Mutating an antibody Fv against a bacterial DUF4178 domain-containing protein

The target, a bacterial DUF4178 domain-containing protein or one domain of it, whose residues appear without a prefix: MQKLSCPGCGAELTLQSSATVYLVCPYCKNTVIHDRDWKSFGLMADLPLEVTPLQIGSQGLYADEGFELIGRQRIRWENGYWTEWAALFPKGRIGFLSEAQGHWMMSFPVPLAKPIADAKLLWAGKTFSIDKTGTFRVVDAKRARCIGIEGELPFTPKLNEEILYLDSTDDNNRFMGVEIIEATGEHRAFLGKYVDFKDFKFKNLRKLDGW

The starting Fv, numbered sequentially along its heavy (H:) and light (L:) chains: VH: EVQLQESGPSLVKPSQTLSLTCSVTGDSRTSNLFSWIRKFPGNKLEYMGYITKFGNTNYHPSLKSRISITRDTSKNQHYLQLSSVTTEDTATYYCANNFFKYWGEGTLVTVSA VL: DIVLTQSPATLSVTPGDSVSLSCRASQSADGYLHWYQQKSHESPRLLIKYVSKLQSGIPSRFSGSGSGTDFTLSINSVETEDFGMYFCQQDENPPWTFGGGTKLEIK

Here is the predicted structure of the unmutated complex.
Amino acid sequence: MQKLSCPGCGAELTLQSSATVYLVCPYCKNTVIHDRDWKSFGLMADLPLEVTPLQIGSQGLYADEGFELIGRQRIRWENGYWTEWAALFPKGRIGFLSEAQGHWMMSFPVPLAKPIADAKLLWAGKTFSIDKTGTFRVVDAKRARCIGIEGELPFTPKLNEEILYLDSTDDNNRFMGVEIIEATGEHRAFLGKYVDFKDFKFKNLRKLDGW
Amino acid sequence: EVQLQESGPSLVKPSQTLSLTCSVTGDSRTSNLFSWIRKFPGNKLEYMGYITKFGNTNYHPSLKSRISITRDTSKNQHYLQLSSVTTEDTATYYCANNFFKYWGEGTLVTVSA
Amino acid sequence: DIVLTQSPATLSVTPGDSVSLSCRASQSADGYLHWYQQKSHESPRLLIKYVSKLQSGIPSRFSGSGSGTDFTLSINSVETEDFGMYFCQQDENPPWTFGGGTKLEIK
Repeated sequence: MQKLSCPGCGAELTLQSSATVYLVCPYCKNTVIHDRDWKSFGLMADLPLEVTPLQIGSQGLYADEGFELIGRQRIRWENGYWTEWAALFPKGRIGFLSEAQGHWMMSFPVPLAKPIADAKLLWAGKTFSIDKTGTFRVVDAKRARCIGIEGELPFTPKLNEEILYLDSTDDNNRFMGVEIIEATGEHRAFLGKYVDFKDFKFKNLRKLDGW
Repeated sequence: EVQLQESGPSLVKPSQTLSLTCSVTGDSRTSNLFSWIRKFPGNKLEYMGYITKFGNTNYHPSLKSRISITRDTSKNQHYLQLSSVTTEDTATYYCANNFFKYWGEGTLVTVSA
Repeated sequence: DIVLTQSPATLSVTPGDSVSLSCRASQSADGYLHWYQQKSHESPRLLIKYVSKLQSGIPSRFSGSGSGTDFTLSINSVETEDFGMYFCQQDENPPWTFGGGTKLEIK
């Protein structure tokens, strides 16, 4: 899946990742989804610029591996928003960089053999276990929804659907994120770490005052 | 070594707003659950509320109409505002992080006409 | 609201005695019960999390037990540095609450 013509405007699009199944055309803003073939699913509204200098195309380091940001989701909750970036690593690996309230987390999907028991009762302070991964304590739980996308994603997002987001940590300073899709009950888990922004050693940043 | 320190006025008049600051030093990357607890005369501890690192708040229901907890990540500080105070709000106020693992030294606030 | 009732309110002992401090919850705390020590003019100090998990730097003479609604903090062979207030605290169900405390004092 290296190149395609945008079904909305005909522009030639070059995919950065072979895992991409969802993208927003940068020219016409059509949502393009791979379901046996590439189909247009309507226009994506323009997203506000982020308050930080990250952009699609920004490049950084994590655990001595280079990565490039290829897509983003803007997530809204009662008291604000945060952004989830799709990060392309060598050999096609996709990580997720969360940018929220002056905190940055890099995480990667981990398989769940079964849904997390009683996940809707897990608020701050509660603990849960994932087989073969460990036990985690919830530090934040909030309901939120994706309100817009830019660039490429390796999954089809649930736009405007309510998702319960659990952020948790363990005794080894690992980050565990869990997403519970309210409508379907599907659980997704992401294991990673908190990272200081400067340690990413980002390049190709937007020019912003104070950065 | 995480260290917390409360600061603010020690005397507040009834009907005013009590404003306190918690300053955190040490490894703030791992800090979470930025909380306020108070101790009344007579040694009764009361959980007041918290703000998470991502801005989610939880307040004791008895204080919900009068309390605001906010945070400034760049300064590594979190703040308490308690409006419409009375003499019954006289207490030692503590900030605490990480599910009350780390506590500040406490600051006595007296509400008196 | 989960009300935590600590007993006795005051416990007078001689150094070397072994003691138990009770915390009773008005409804199950389901293992989300924690113990703190507060000496005069000091901040509370976390001793035990999750009923029985002794915290780093806390002497092994402290232990916790219990389940459901009944919880106990035990001090084996009290030392002079152990005198002060002891509080239980629950975070099973909001609002989070503290017990009224037990004062451990020298006889």

Structures and outcomes alike are computed rather than measured, with each effect drawn from a comparison of modelled interfaces.

1. H:F99W scores far below the starting design, which remains the incumbent. In CDR-H3, H:Phe99 lies against the target's Ala124, Gly125, Arg137 and Val139. With tryptophan there, no reliable binding pose emerges. The larger ring, with its polar NH, may not fit the space that phenylalanine fills.

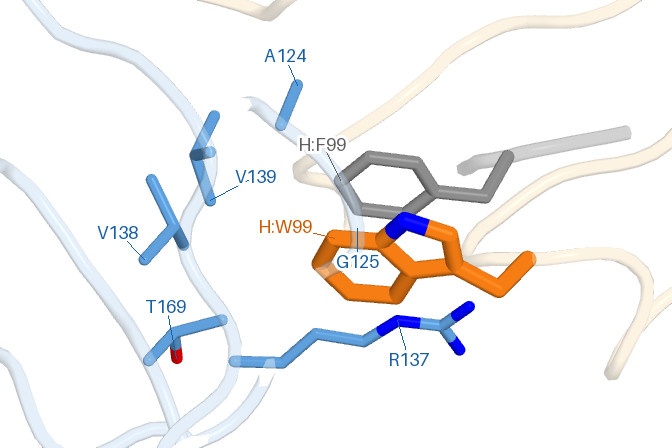
H:F99W near Ala124, Gly125, Arg137 and Val139, with the old side chain in gray, the new one in orange and target residues in blue. In every panel, a dashed line is a polar contact in that particular model; the description keeps to bonds found in a majority of the models.

2. L:Y32L ranks worse and is dropped. L:Tyr32, in CDR-L1, rests against Lys126 and hydrogen-bonds to the backbone of Thr127, whereas leucine only grazes this stretch. Several heavy-chain contacts shift too, but the simplest inference is that the site benefits from tyrosine's reach and hydroxyl group.

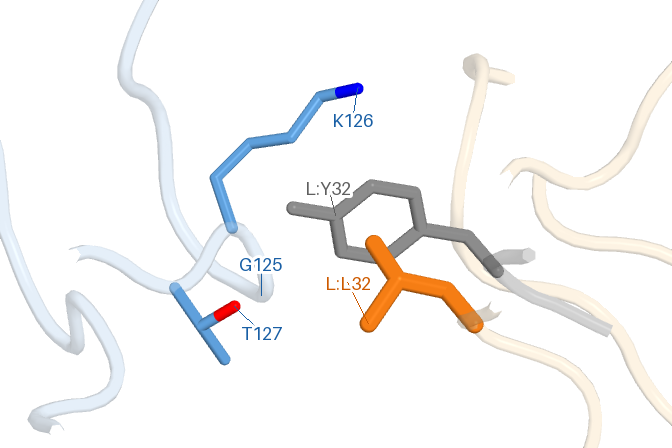
L:Y32L beside Gly125, Lys126 and Thr127.

3. L:E92T scores level with the incumbent, so glutamate stays. This CDR-L3 residue forms a salt bridge and a backbone hydrogen bond with Lys126. Threonine keeps the backbone bond, adds another to Trp123 and replaces the salt bridge with a hydrogen bond. A neutral polar partner seems to serve Lys126 about as well as a charged one.

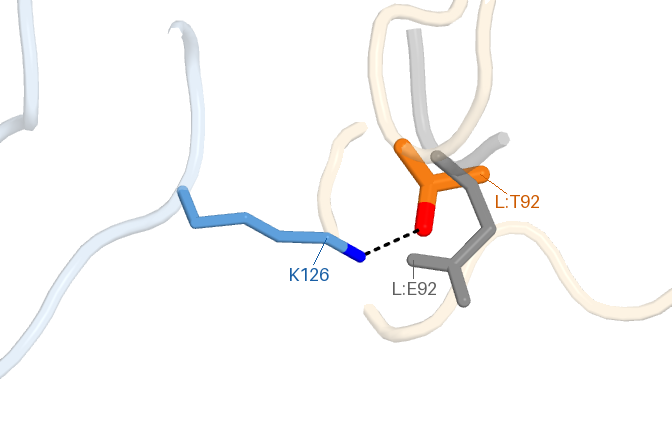
L:E92T next to Lys126.

4. With H:F99Y, predicted affinity falls sharply, and the incumbent stands. Tyrosine adds only a hydroxyl to the ring that lies on Ala124, Gly125, Arg137 and Val139, yet the complex has no dependable pose. The site may lack room for that group, or a partner to repay its loss of water.

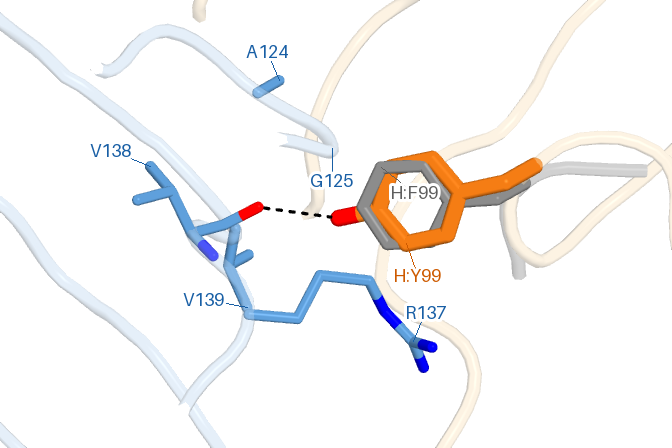
H:F99Y among Ala124, Gly125, Arg137, Val138 and Val139.

5. H:N56V is predicted to bind more weakly and is set aside. In CDR-H2, H:Asn56 touches Trp77 and hydrogen-bonds to Asp140 and the backbone of Ala141. Valine keeps the Trp77 contact, but its hydrocarbon side chain can make neither bond. New hydrogen bonds elsewhere, to Gln101 and Thr127, apparently do not compensate.

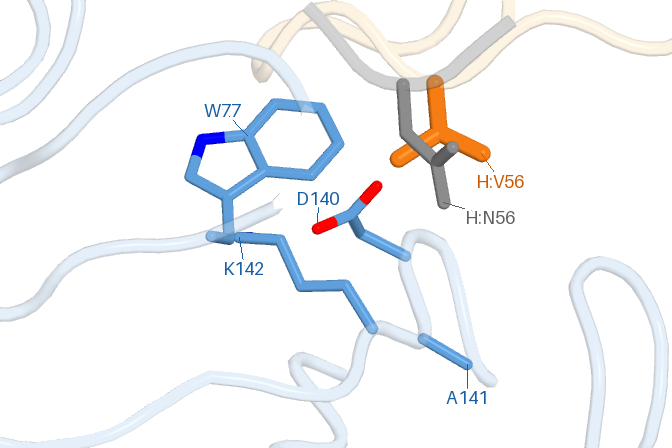
H:N56V with Trp77, Asp140, Ala141 and Lys142.

6. H:L33M ranks far worse, so leucine is retained. This CDR-H1 residue only brushes Ala124, and methionine brushes both Ala124 and Val139, which hardly explains so large a drop. The damage may be indirect: H:Phe99 loses its contact with Val139, H:Arg29 its packing on Tyr194, and L:Lys53 its salt bridge to Asp171.

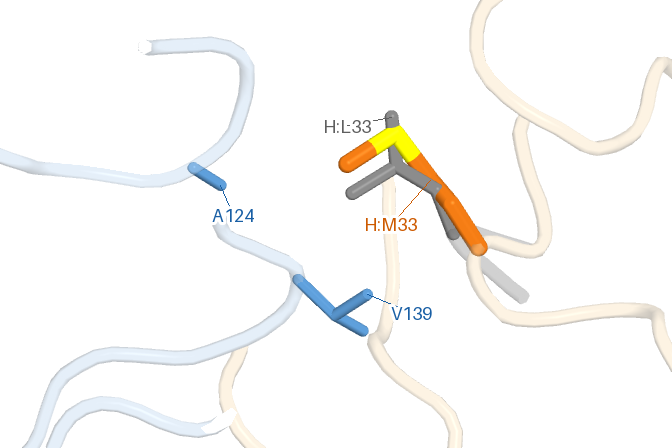
H:L33M near Ala124 and Val139.

7. For H:R29Y, predicted affinity is much lower, and the mutation is discarded. H:Arg29, in CDR-H1, lies along Tyr194 and Asp196 and forms a salt bridge with the latter. The tyrosine variant cannot be placed on the target with confidence. A long, flexible, positive side chain probably suits this acidic spot better than a neutral ring.

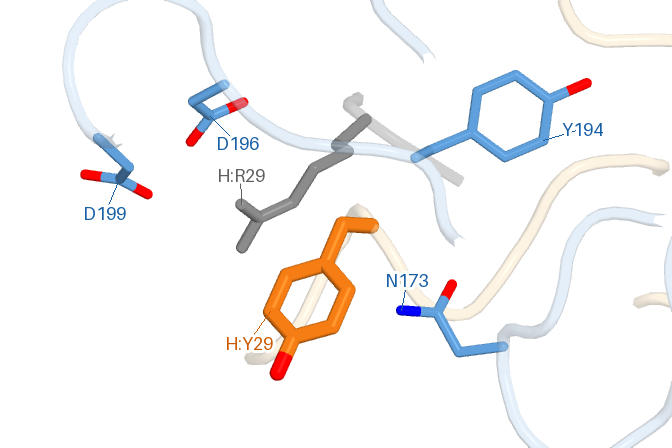
H:R29Y near Asn173, Tyr194, Asp196 and Asp199.

8. H:F99D scores far below the incumbent and goes no further. Aspartate could in principle pair with Arg137, but no trustworthy pose results. Trading the ring for a short, charged group presumably gives up the nonpolar contact with Ala124, Gly125 and Val139.

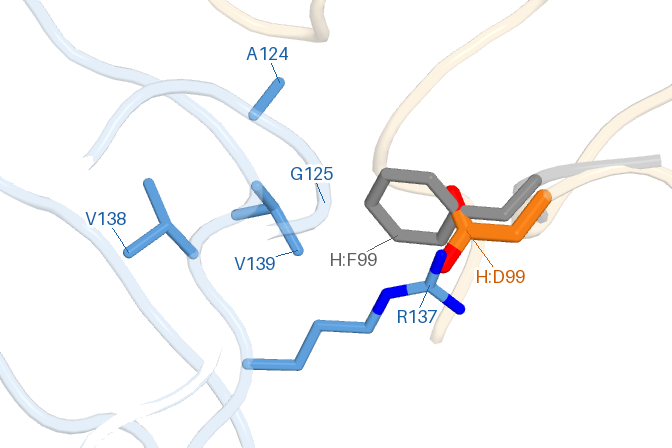
The H:F99D variant laid onto the earlier design's pose, with Ala124, Gly125, Arg137 and Val139.

9. Predicted affinity rises with L:P94K, which becomes the incumbent. The CDR-L3 proline sits against Trp123, while lysine makes only glancing contact with Trp123 and Ala124, so the local contacts do not explain the gain. Farther away, L:Lys49 gains a salt bridge to Asp171, and H:Phe54 leaves His103, Met105 and Asp167 and meets Lys142. Replacing the rigid proline may let the Fv settle differently.

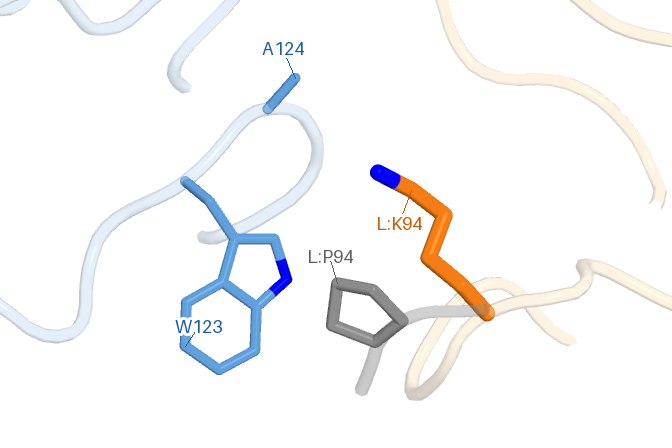
L:P94K beside Trp123 and Ala124.

10. H:F99Q, made on this new incumbent, ranks far worse and is not kept. H:Phe99 now rests on Gly125, Arg137 and Val139, and glutamine in its place yields no credible pose. Since a neutral amide fares as poorly as aspartate, the trouble is probably polarity rather than charge alone.

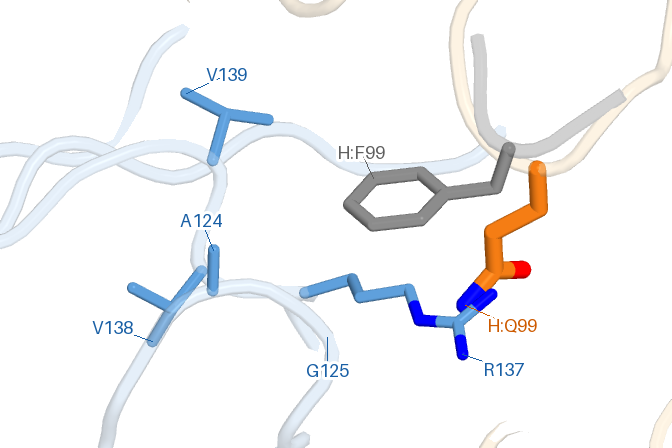
The H:F99Q variant laid onto the earlier design's pose, with Ala124, Gly125, Arg137 and Val139.

11. H:G55Q scores above the incumbent and replaces it, with L:P94K carried along. The CDR-H2 glycine has no consistent contact with the target. Glutamine just reaches Gln101, and the backbone of neighbouring H:Phe54 gains a hydrogen bond to Asp140. With so little direct contact, the benefit may come from a change in how the loop sits.

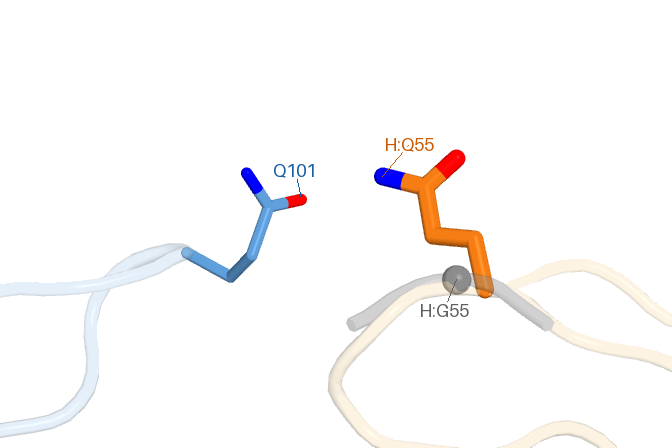
H:G55Q near Gln101.

12. H:F99L leaves predicted affinity about the same, and phenylalanine stays. Leucine still covers Gly125 and Arg137, and H:Leu33 takes over the contact with Val139, although the salt bridge from L:Asp91 to Arg137 is lost. Together with the earlier substitutions, this suggests that the site needs a wholly nonpolar side chain of moderate size, aromatic or not.

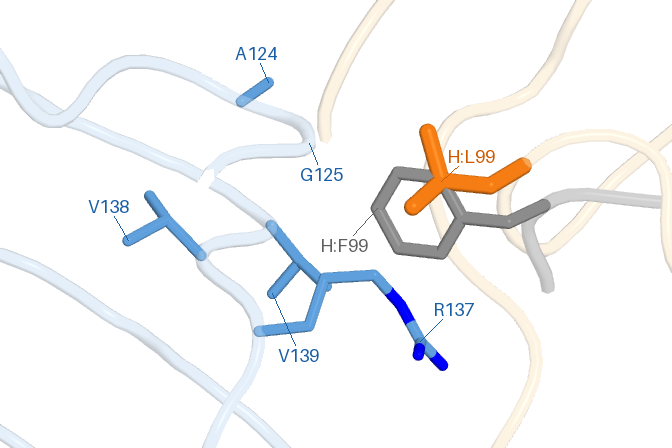
H:F99L among Ala124, Gly125, Arg137, Val138 and Val139.

13. H:F54K is predicted to bind more tightly and joins L:P94K and H:G55Q in the incumbent. In CDR-H2, H:Phe54 contacts Trp77, Trp82, Ala100, Gln101, Asp140 and Lys142, and its backbone bonds to Asp140. Lysine loses that bond and keeps only Trp82, Ala100 and Lys142, but forms a salt bridge with Asp167. Meanwhile, H:Gln55 closes onto Gln101, and H:Asn56 onto Trp77 and Asp140. The new charge pair and closer neighbours seem to outweigh any repulsion from Lys142.

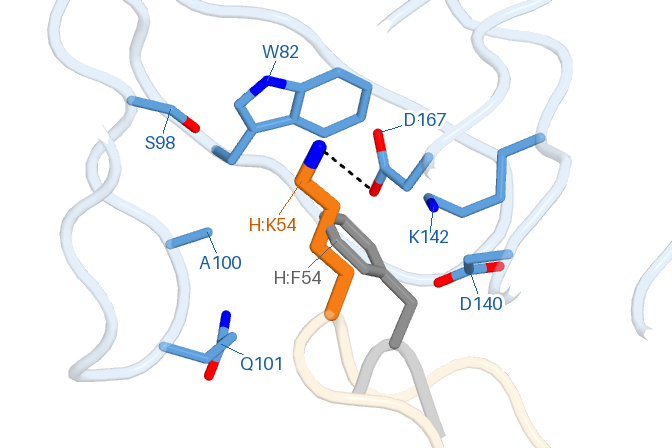
H:F54K with Trp82, Ala100, Asp140, Lys142 and Asp167.

14. H:Q55F ranks alongside the incumbent, which keeps its glutamine. By now H:Gln55 both lies against Gln101 and hydrogen-bonds to it. Phenylalanine preserves only the packing, while framework residue H:Thr73 gains contact with Gln101 and H:Arg29 recovers its salt bridge to Asp196. The hydrogen bond appears dispensable, perhaps because these gains offset it.

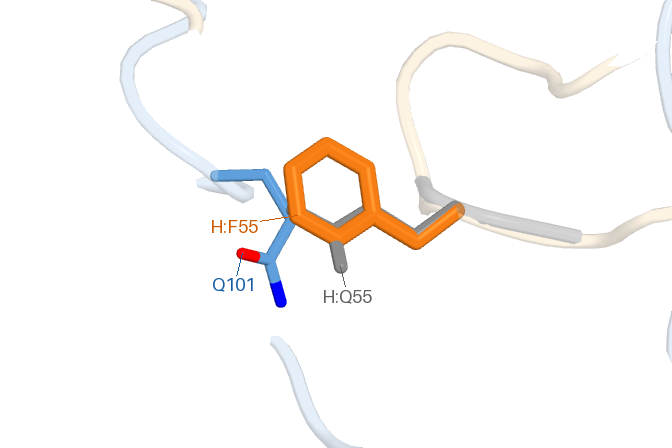
H:Q55F next to Gln101.

15. H:F99L, now alongside H:F54K, again scores about the same and is not adopted. Leucine holds Gly125 and Arg137 and cedes Val139 to H:Leu33. Arg137 loses its salt bridge with L:Asp91 and its hydrogen bond with L:Tyr50, and H:Asn56 no longer packs against Asp140. Why these losses cost so little is unclear, but leucine is tolerated in both backgrounds.

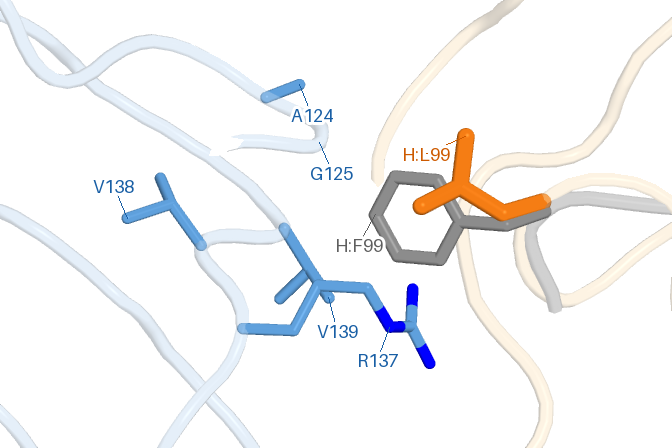
H:F99L in the design carrying H:F54K, with Ala124, Gly125, Arg137 and Val139.

The best design is the variant from step 13, H:F54K + H:G55Q + L:P94K, which ranks far better than the start and has a confidently predicted interface.

Its sequence is: VH: EVQLQESGPSLVKPSQTLSLTCSVTGDSRTSNLFSWIRKFPGNKLEYMGYITKKQNTNYHPSLKSRISITRDTSKNQHYLQLSSVTTEDTATYYCANNFFKYWGEGTLVTVSA VL: DIVLTQSPATLSVTPGDSVSLSCRASQSADGYLHWYQQKSHESPRLLIKYVSKLQSGIPSRFSGSGSGTDFTLSINSVETEDFGMYFCQQDENKPWTFGGGTKLEIK

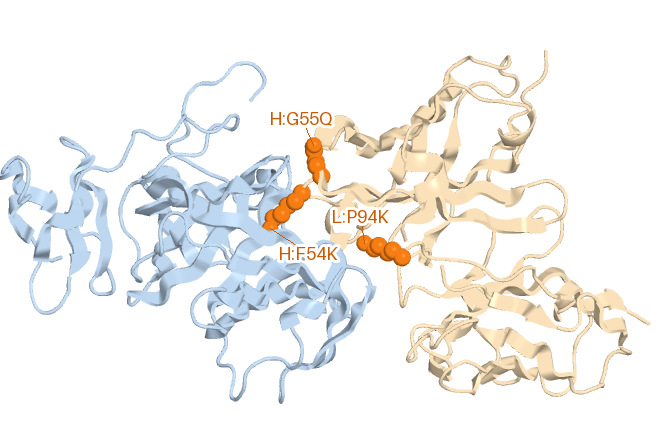
The whole final complex, with the target in pale blue, the binder in pale orange and the side chains that differ from the start as orange spheres.

Against this target, the predictions favor a medium-sized nonpolar residue at H:99, either phenylalanine or leucine, over Gly125 and Arg137. Around it, they favor side chains matched to the target's polar groups: arginine at H:29 beside Tyr194 and Asp196, lysine at H:54 reaching Asp167, asparagine at H:56 bonding to Asp140, and tyrosine at L:32 along Lys126 and Thr127. The final model also pairs L:Asp91 and L:Tyr50 with Arg137, and L:Lys49 and L:Lys53 with Asp171, though no variant mutates those binder positions.

Other positions allow more choice. Glutamine at H:55, facing Gln101, ranks better than glycine, and phenylalanine does about as well. Either glutamate or threonine at L:92 suits Lys126. Lysine is preferred to proline at L:94, probably for an indirect reason.

The predictions argue against polar or oversized side chains at H:99, tyrosine in place of H:Arg29, and aliphatic replacements for the hydrogen-bonding H:Asn56 and L:Tyr32. They also favor leaving H:Leu33 in place, since methionine there scores far lower even though the position scarcely meets the target.